The starting design is a nanobody (VHH) modelled against the omega subunit of bacterial DNA-directed RNA polymerase, with all three CDRs at the interface.

Target sequence: MARVTVEDCLDKVENRFELVLVAAKRARQIEYGAEPTVPREGDKPTVIALRELAEGNIDPQVVLNDPDTPPVFG

Starting nanobody: QVQLQESGGGLVQPGGSLRLSCAASGFTFDVFGMSWVRQAPGEGREWVSSIRKRDGTEYYADSVKGRFTIARDNVKNTLYLLMDSLKSDDTAVYYCARGFGGVSGGSWGQGTQVTVSS

Here is the predicted structure of the unmutated complex.
């Protein structure tokens, strides 16, 4: 059962493309040791990232501009 | 484009009070949690306080509990930090930030200087 929807995330980003980029980048930050702002609950990093975004816990532009994690698309 | 503008800082004596404001524009304010962070000269950024979007639950660093109060006004798109019982250790530039981050991430504003000096 999904605990987060795309609609829950869309009002935090400019569009669906940005949603995909933010979620992917944040998931990689978590994989590389960043501490989640929500309980892990056994979720995959991508699901954790979407939960964080839906809660308004992370700033999408800060995530996208983070130089410490390799860029998703270049 | 996201804009956060901090104000309300100043010079106060120990034991004094200040109210900081953060005017937000360029994004949907009420769907984000918000935070205050501060940076003293020669120090890294220190998280101070956060407030959730959903129920407005407030979180405070141990160093400011009982002295500082975070608040938000979703009608005016403004975040506040009410600071009481100020100490010299509270001297810093204060920044607001979207989300619970800000310690490792950037802020969108220039910050507001708070100086506590006798």
């Amino acid at each position: 059962m999904a605990r987060v929807t795309v609609e829950d995330c869309l009002d935090k980003v400019e569009n669906r493309f940005e949603l995909v980029l933010v979620a992917a980048k944040r998931a990689r930050q978590i994989e590389y040791g960043a501490e989640p702002t929500v309980p892990r609950e056994g979720d995959k990093p991508t699901v954790i990232a979407l939960r964080e975004l839906a809660e308004g816990n992370i700033d999408p532009q800060v995530v996208l501009n983070d130089p410490d994690t390799p860029p998703v698309f270049g | 484009q996201v804009q956060l503008q901090e104000s309300g800082g100043g010079l106060v004596q120990p034991g004094g009070s200040l109210r900081l404001s953060c005017a937000a524009s360029g994004f949907t304010f009420d769907v984000f949690g918000m935070s205050w962070v501060r940076q003293a000269p020669g120090e890294g950024r220190e998280w101070v306080s956060s407030i959730r979007k959903r129920d407005g639950t407030e979180y405070y660093a141990d160093s400011v509990k009982g002295r500082f109060t975070i608040a938000r006004d979703n009608v005016k798109n403004t975040l506040y930090l009410l600071m009481d019982s100020l100490k010299s250790d509270d001297t810093a530039v204060y920044y607001c930030a979207r989300g619970f981050g800000g310690v490792s991430g950037g802020s969108w504003g220039q910050g507001t200087q708070v100086t506590v000096s006798s």

Numbering runs sequentially along each chain and follows no antibody scheme. The structures and binding effects here are all computed estimates, and it would take experiments to confirm them.

The nanobody sits over the target's G56 to D59 loop and the helices around it. In CDR1, V31 rests against target D11 and K12, F32 lies against K12, G56 and P60, and G33 makes a backbone-to-backbone hydrogen bond with G56. In CDR2, R52 and R54 form salt bridges with target E55, while K53 leans on that same glutamate. In CDR3, R98 pairs with target D59, and the backbone of F100 bonds to that of target N57. Framework residue W108 hydrogen-bonds to target D59 and touches Q61.

## Mutant 1: K53→I

If the starting nanobody is edited by K53→I in CDR2, it is predicted to bind more strongly. The lysine lies against target E55, but its positive charge is also close to target K12. Isoleucine is neutral and only grazes E55, so the gain probably comes from relieving repulsion. This mutant becomes the working design.

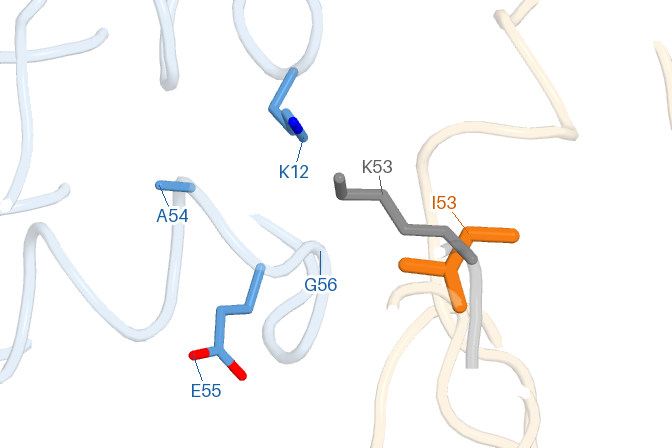
K53→I beside target K12, A54, E55 and G56, with the old side chain in gray, the new one in orange and target residues in blue. Here and below, any dashes link polar atoms that lie close in one sampled model; some don't hold up in repeat predictions, and the text doesn't count them.

## Mutant 2: R52→E

The R52→E mutant's predicted binding falls far short of the working design's. With I53 in place, R52 in CDR2 only brushes target E55 and N57, yet the glutamate version cannot be placed reliably on the target. A likely reason is that the swap brings a negative charge toward E55. R52 stays.

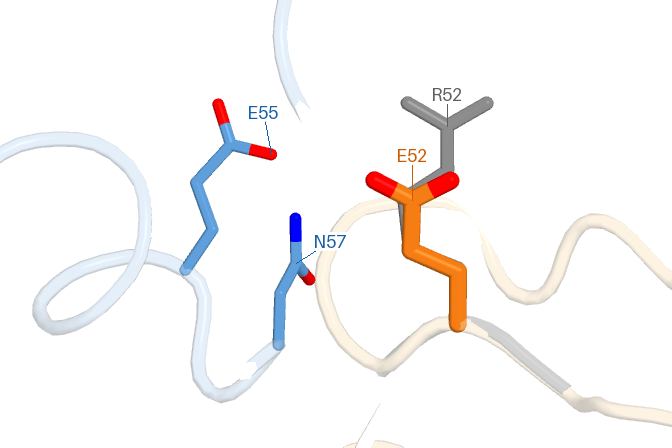
R52→E laid onto the earlier design's pose, with target E55 and N57.

## Mutant 3: G105→S

Following G105→S, computed affinity stays about level with the working design. This CDR3 glycine makes glancing contact with target V62, and serine finds no lasting partner. Its small polar side chain seems to fit without adding anything, so the swap is not kept.

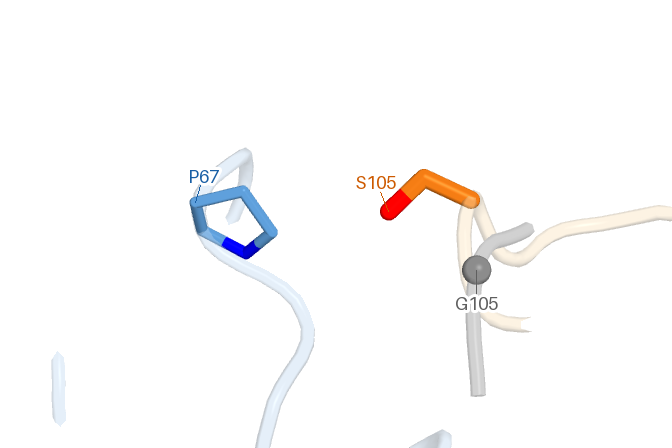
G105→S, shown with target P67.

## Mutant 4: G101→L

Judged against the working design, G101→L improves predicted binding. Glycine at this CDR3 position has no consistent contact, whereas leucine reaches target R26 and I58. Nonpolar contact with the isoleucine and the hydrocarbon part of the arginine plausibly explains the gain. The working design now carries I53 and L101.

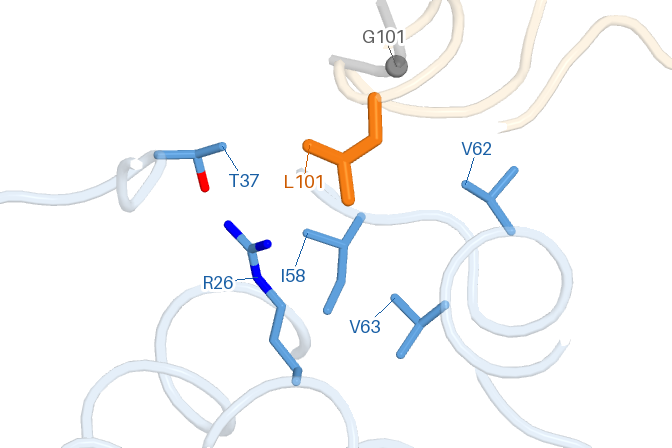
G101→L among target R26, T37, I58, V62 and V63.

## Mutant 5: S104→M

The nanobody is modified by S104→M, and its expected affinity holds roughly steady. The CDR3 serine skims target V62, while the longer methionine lies against D66. A nonpolar side chain may have little to gain from a charged aspartate, even when the two touch. The working design keeps S104.

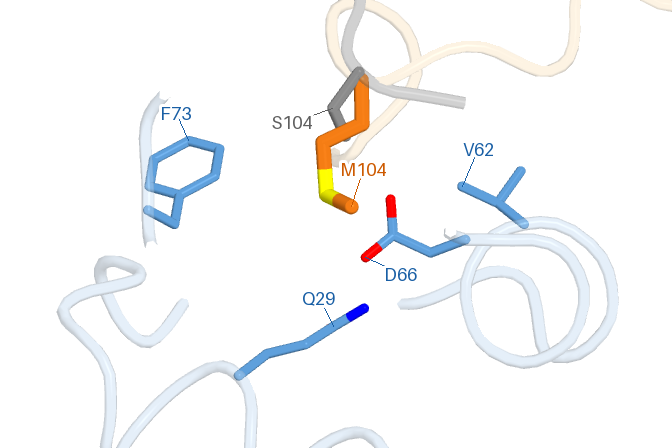
S104→M with target Q29, V62, D66 and F73.

## Mutant 6: V31→D

If the working design takes V31→D, it is predicted to bind far more weakly. Valine in CDR1 sits against the target's helical D11 and K12, and aspartate keeps only the K12 contact. An acid may look attractive beside that lysine, but it probably repels D11, and it gives up valine's nonpolar surface. V31 stays.

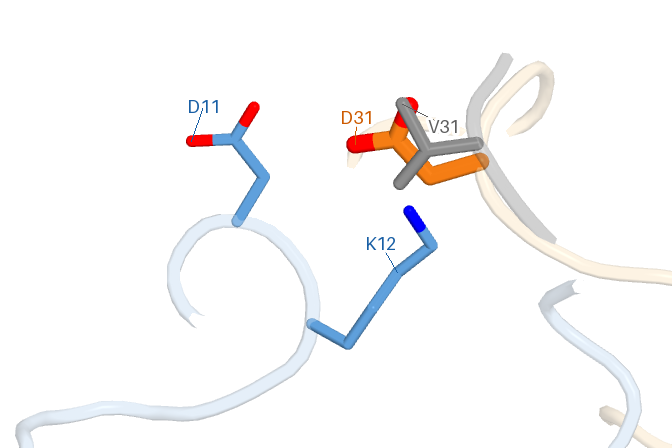
V31→D next to target D11 and K12.

## Mutant 7: G33→K

In modelled binding, the G33→K mutant underperforms the working design by a wide margin. The CDR1 glycine bonds to target G56 backbone to backbone, a close approach that may leave little room for a side chain. The lysine mutant has no dependable pose in which to check that idea, and it is dropped.

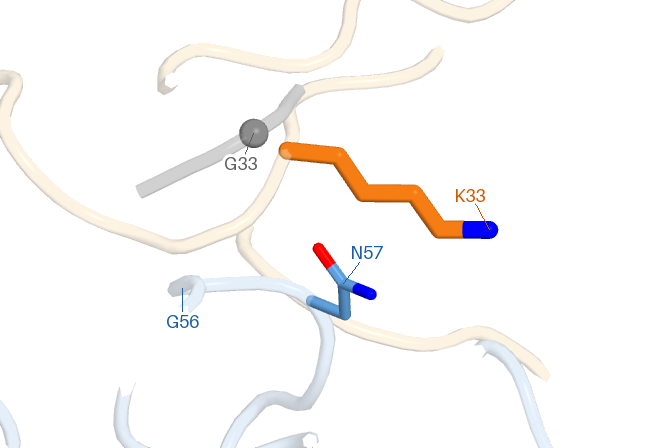
G33→K laid onto the earlier design's pose, beside target G56 and N57.

## Mutant 8: G99→H

Predicted affinity after G99→H drops sharply relative to the working design. The CDR3 glycine lightly touches the target loop from G56 to D59. With histidine the nanobody sits differently, and the new residue hydrogen-bonds to target D66 and D68 and presses against D66 and P67. The ring probably does not fit the original arrangement, and its new contacts do not appear to compensate. G99 is retained.

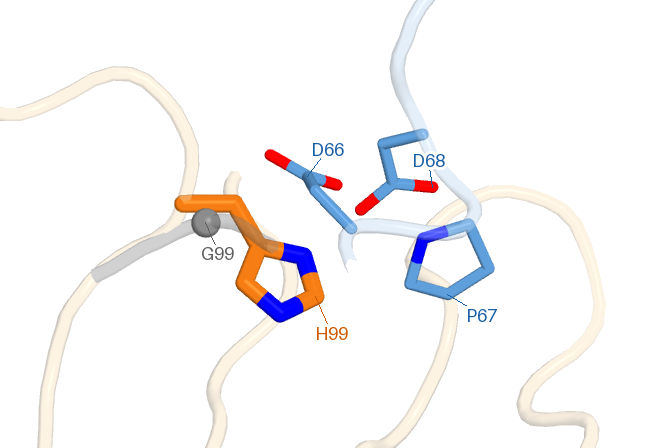
G99→H with target D66, P67 and D68, the old binder laid onto the new pose.

## Mutant 9: T28→S

Compared with the working design, T28→S brings essentially no change in computed binding. This CDR1 threonine only just reaches target D11, and serine has no persistent contact. The lost methyl group seems to matter little at the edge of the interface. The swap is not carried forward.

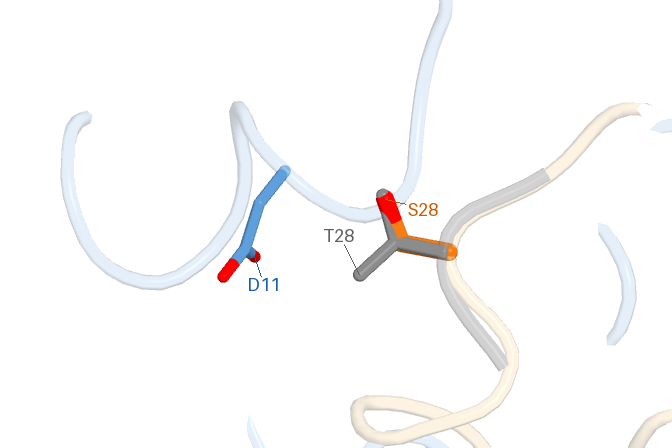
T28→S, shown with target D11.

## Mutant 10: G105→V

The swap is G105→V, and predicted affinity remains about the same. Valine turns the CDR3 glycine's faint touch on target V62 into real packing, but that contact brings no evident benefit. Taken with the serine result, this suggests a position that tolerates small side chains of either polarity. G105 stays.

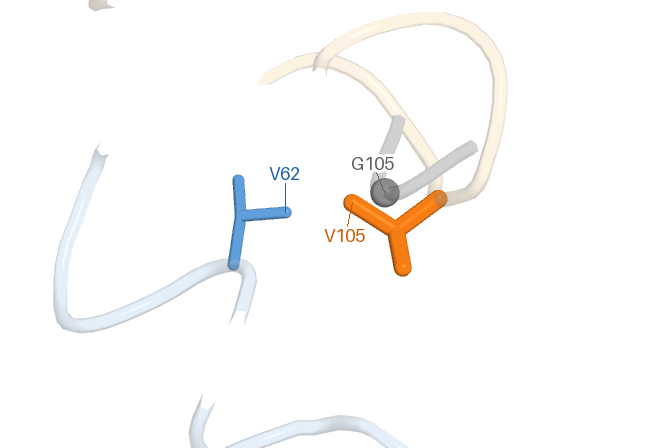
G105→V beside target V62.

## Mutant 11: F32→W

With F32→W in CDR1, the nanobody is expected to bind less strongly than the working design. Tryptophan keeps phenylalanine's contacts with target K12, G56 and P60 and adds I58 and D59. Elsewhere, binder R52 gains a hydrogen bond to the target's T37 backbone and a salt bridge with E55, while binder V31 loses its packing against D11 and W108 against Q61.

The larger ring may shift the nanobody at its neighbours' expense, though the contacts alone do not explain the net loss. F32 is kept.

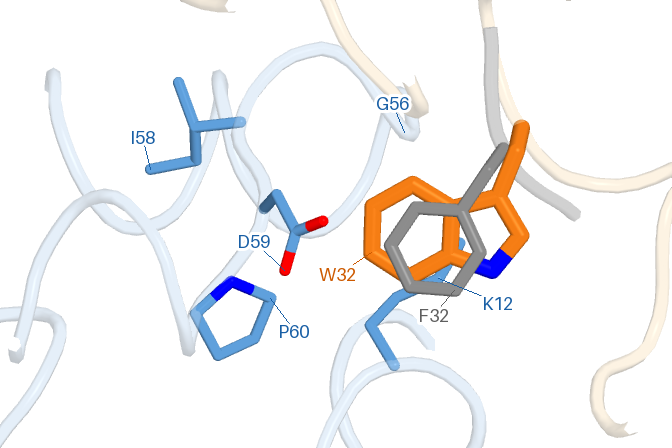
F32→W among target K12, G56, I58, D59 and P60.

## Mutant 12: G33→N

The G33→N mutant trails the working design in predicted binding. Asparagine preserves the backbone bond to target G56 and adds hydrogen bonds to N57 and to the backbones of E55 and G56. These may not repay the cost of squeezing in an amide and stripping away its water. Together with the lysine result, this points to a need for very little bulk, and glycine stays.

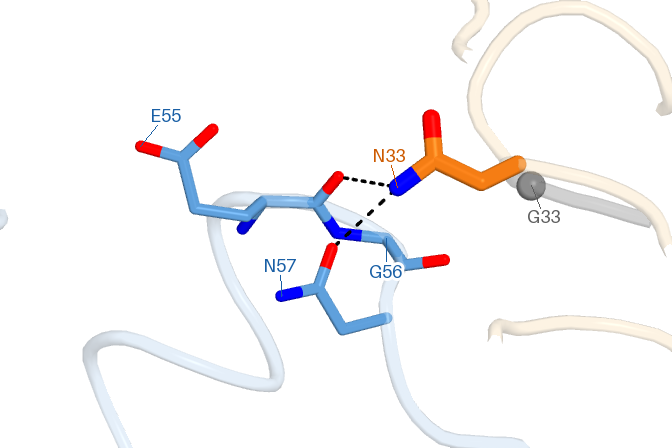
G33→N with target E55, G56 and N57.

## Mutant 13: R98→H

With the working design as reference, computed affinity decreases greatly after R98→H. The CDR3 arginine lies against target D59 and forms a salt bridge with it. Histidine is shorter and mostly uncharged at neutral pH, so it presumably cannot sustain that pairing. No trustworthy pose emerges, and the swap is discarded.

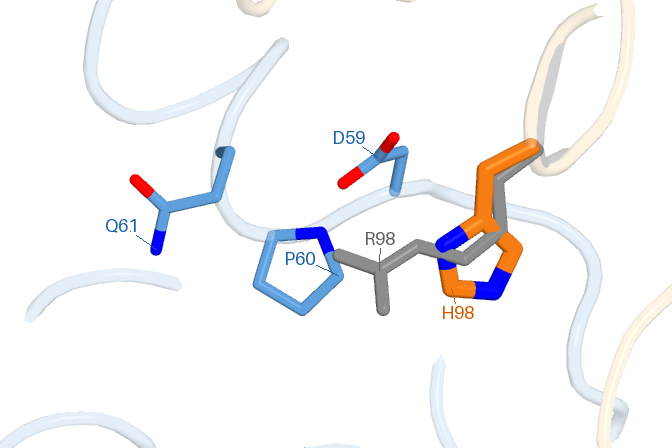
R98→H laid onto the earlier design's pose, with target D59, P60 and Q61.

## Mutant 14: V31→E

Set against the working design, V31→E gives much weaker predicted binding. In place of valine's packing against target D11 and K12, glutamate makes a salt bridge and a backbone hydrogen bond with K12, but also brings its charge close to D11. As with aspartate, repulsion and the loss of nonpolar contact likely outweigh what the lysine offers. Valine remains.

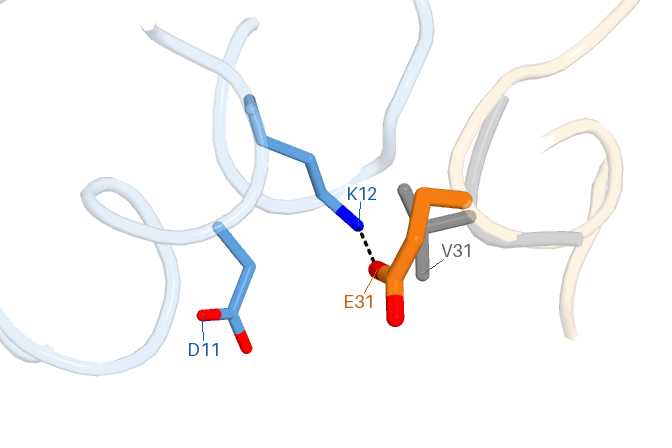
V31→E beside target D11 and K12.

## Mutant 15: F32→V

CDR1 is modified by F32→V, and expected affinity falls steeply. Phenylalanine spans target K12, G56 and P60, while the valine mutant has no convincing placement. Valine is probably too short to cover that patch. Since tryptophan also does worse, the fit of the ring seems to matter more than hydrophobicity alone. F32 stays.

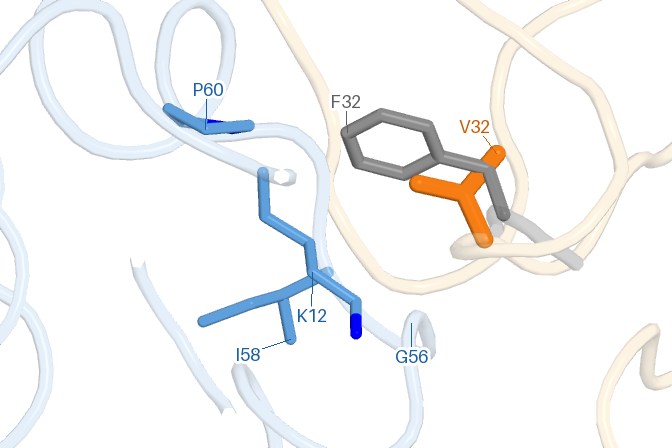
F32→V laid onto the earlier design's pose, with target K12, G56, I58 and P60.

## Mutant 16: R98→N

If the working design is edited by R98→N, it is predicted to bind much less strongly. Asparagine can hydrogen-bond, but it lacks the charge and reach that arginine brings to target D59, and the mutant's pose is uncertain. Like histidine, it suggests that the salt bridge anchors the interface. R98 is retained.

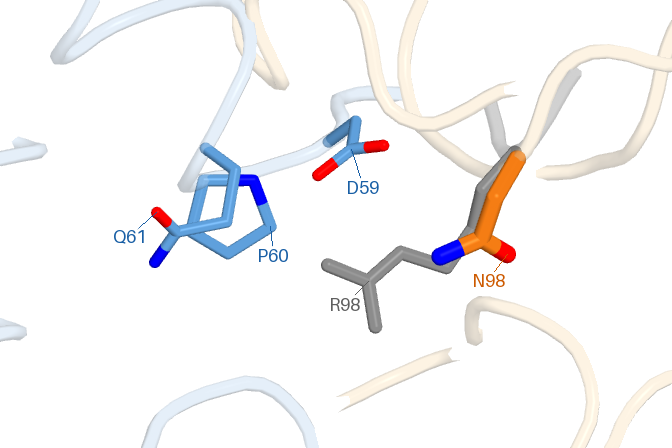
R98→N laid onto the earlier design's pose, near target D59, P60 and Q61.

## Mutant 17: V31→I

The V31→I mutant's modelled binding roughly parallels the working design's. Isoleucine rests against target D11 and K12 just as valine does. Given how poorly the acids fare, a neutral, branched side chain appears to suit this spot, with no reward for the extra carbon. The working design is unchanged.

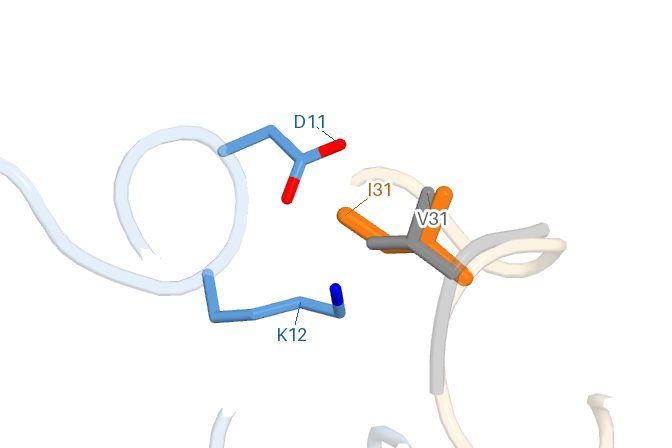
V31→I alongside target D11 and K12.

## Mutant 18: F100→L

Judged against the working design, F100→L in CDR3 confers better predicted binding. Leucine keeps the backbone bond and packing with target N57 but gives up phenylalanine's contact with T37. Binder R52 now hydrogen-bonds to the T37 backbone and forms a salt bridge with E55, and binder R54 settles against E55. Meanwhile, binder L101 loses its packing with I58, and W108 with Q61.

The smaller side chain may let CDR2 engage more closely. However, the same R52 contacts appear with F32→W, so they do not guarantee a gain. L100 is kept.

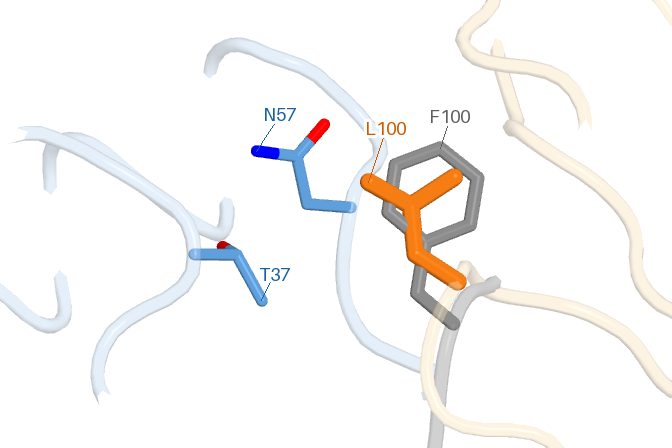
F100→L with target T37 and N57.

## What the target wants

The best design overall combines K53→I, G101→L and F100→L. It is predicted to bind far better than the start, with moderate confidence in the modelled interface.

Final nanobody: QVQLQESGGGLVQPGGSLRLSCAASGFTFDVFGMSWVRQAPGEGREWVSSIRIRDGTEYYADSVKGRFTIARDNVKNTLYLLMDSLKSDDTAVYYCARGLLGVSGGSWGQGTQVTVSS

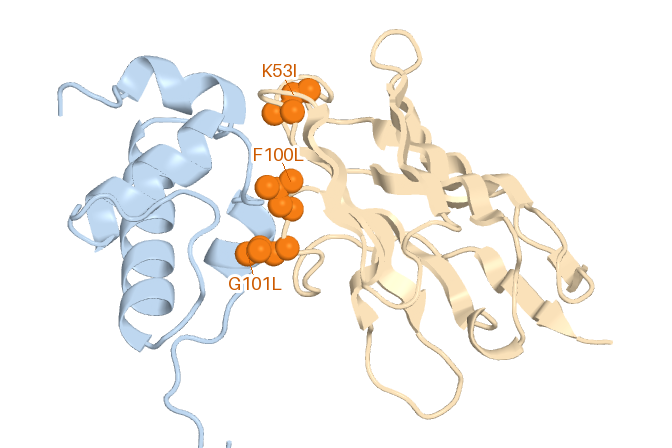
The whole final complex, with the target in pale blue, the binder in pale orange and the side chains that differ from the start as orange spheres.

The predictions favor a binder that lies close along the target's G56 to D59 loop, with backbone hydrogen bonds from binder positions 33 and 100 and with glycine at 33 and 99. They also favor arginines facing the target's acids: R98 at D59, and R52 at E55, where the untested R54 joins it. Position 53, near target K12, does better with neutral isoleucine than with lysine.

For packing, the preferred binder residues are valine or isoleucine at 31, phenylalanine at 32, and leucine at 100 and 101. In the final model L101 rests against target T37, and binder V103 against V62. Positions 28, 104 and 105 make little difference with the swaps tried.

The predictions argue against acids at 31 or 52, added bulk at 33 or 99, a larger or much smaller side chain at 32, and loss of the arginine at 98. Extra hydrogen bonds or a new salt bridge do not appear to rescue a side chain whose size or charge suits its surroundings poorly.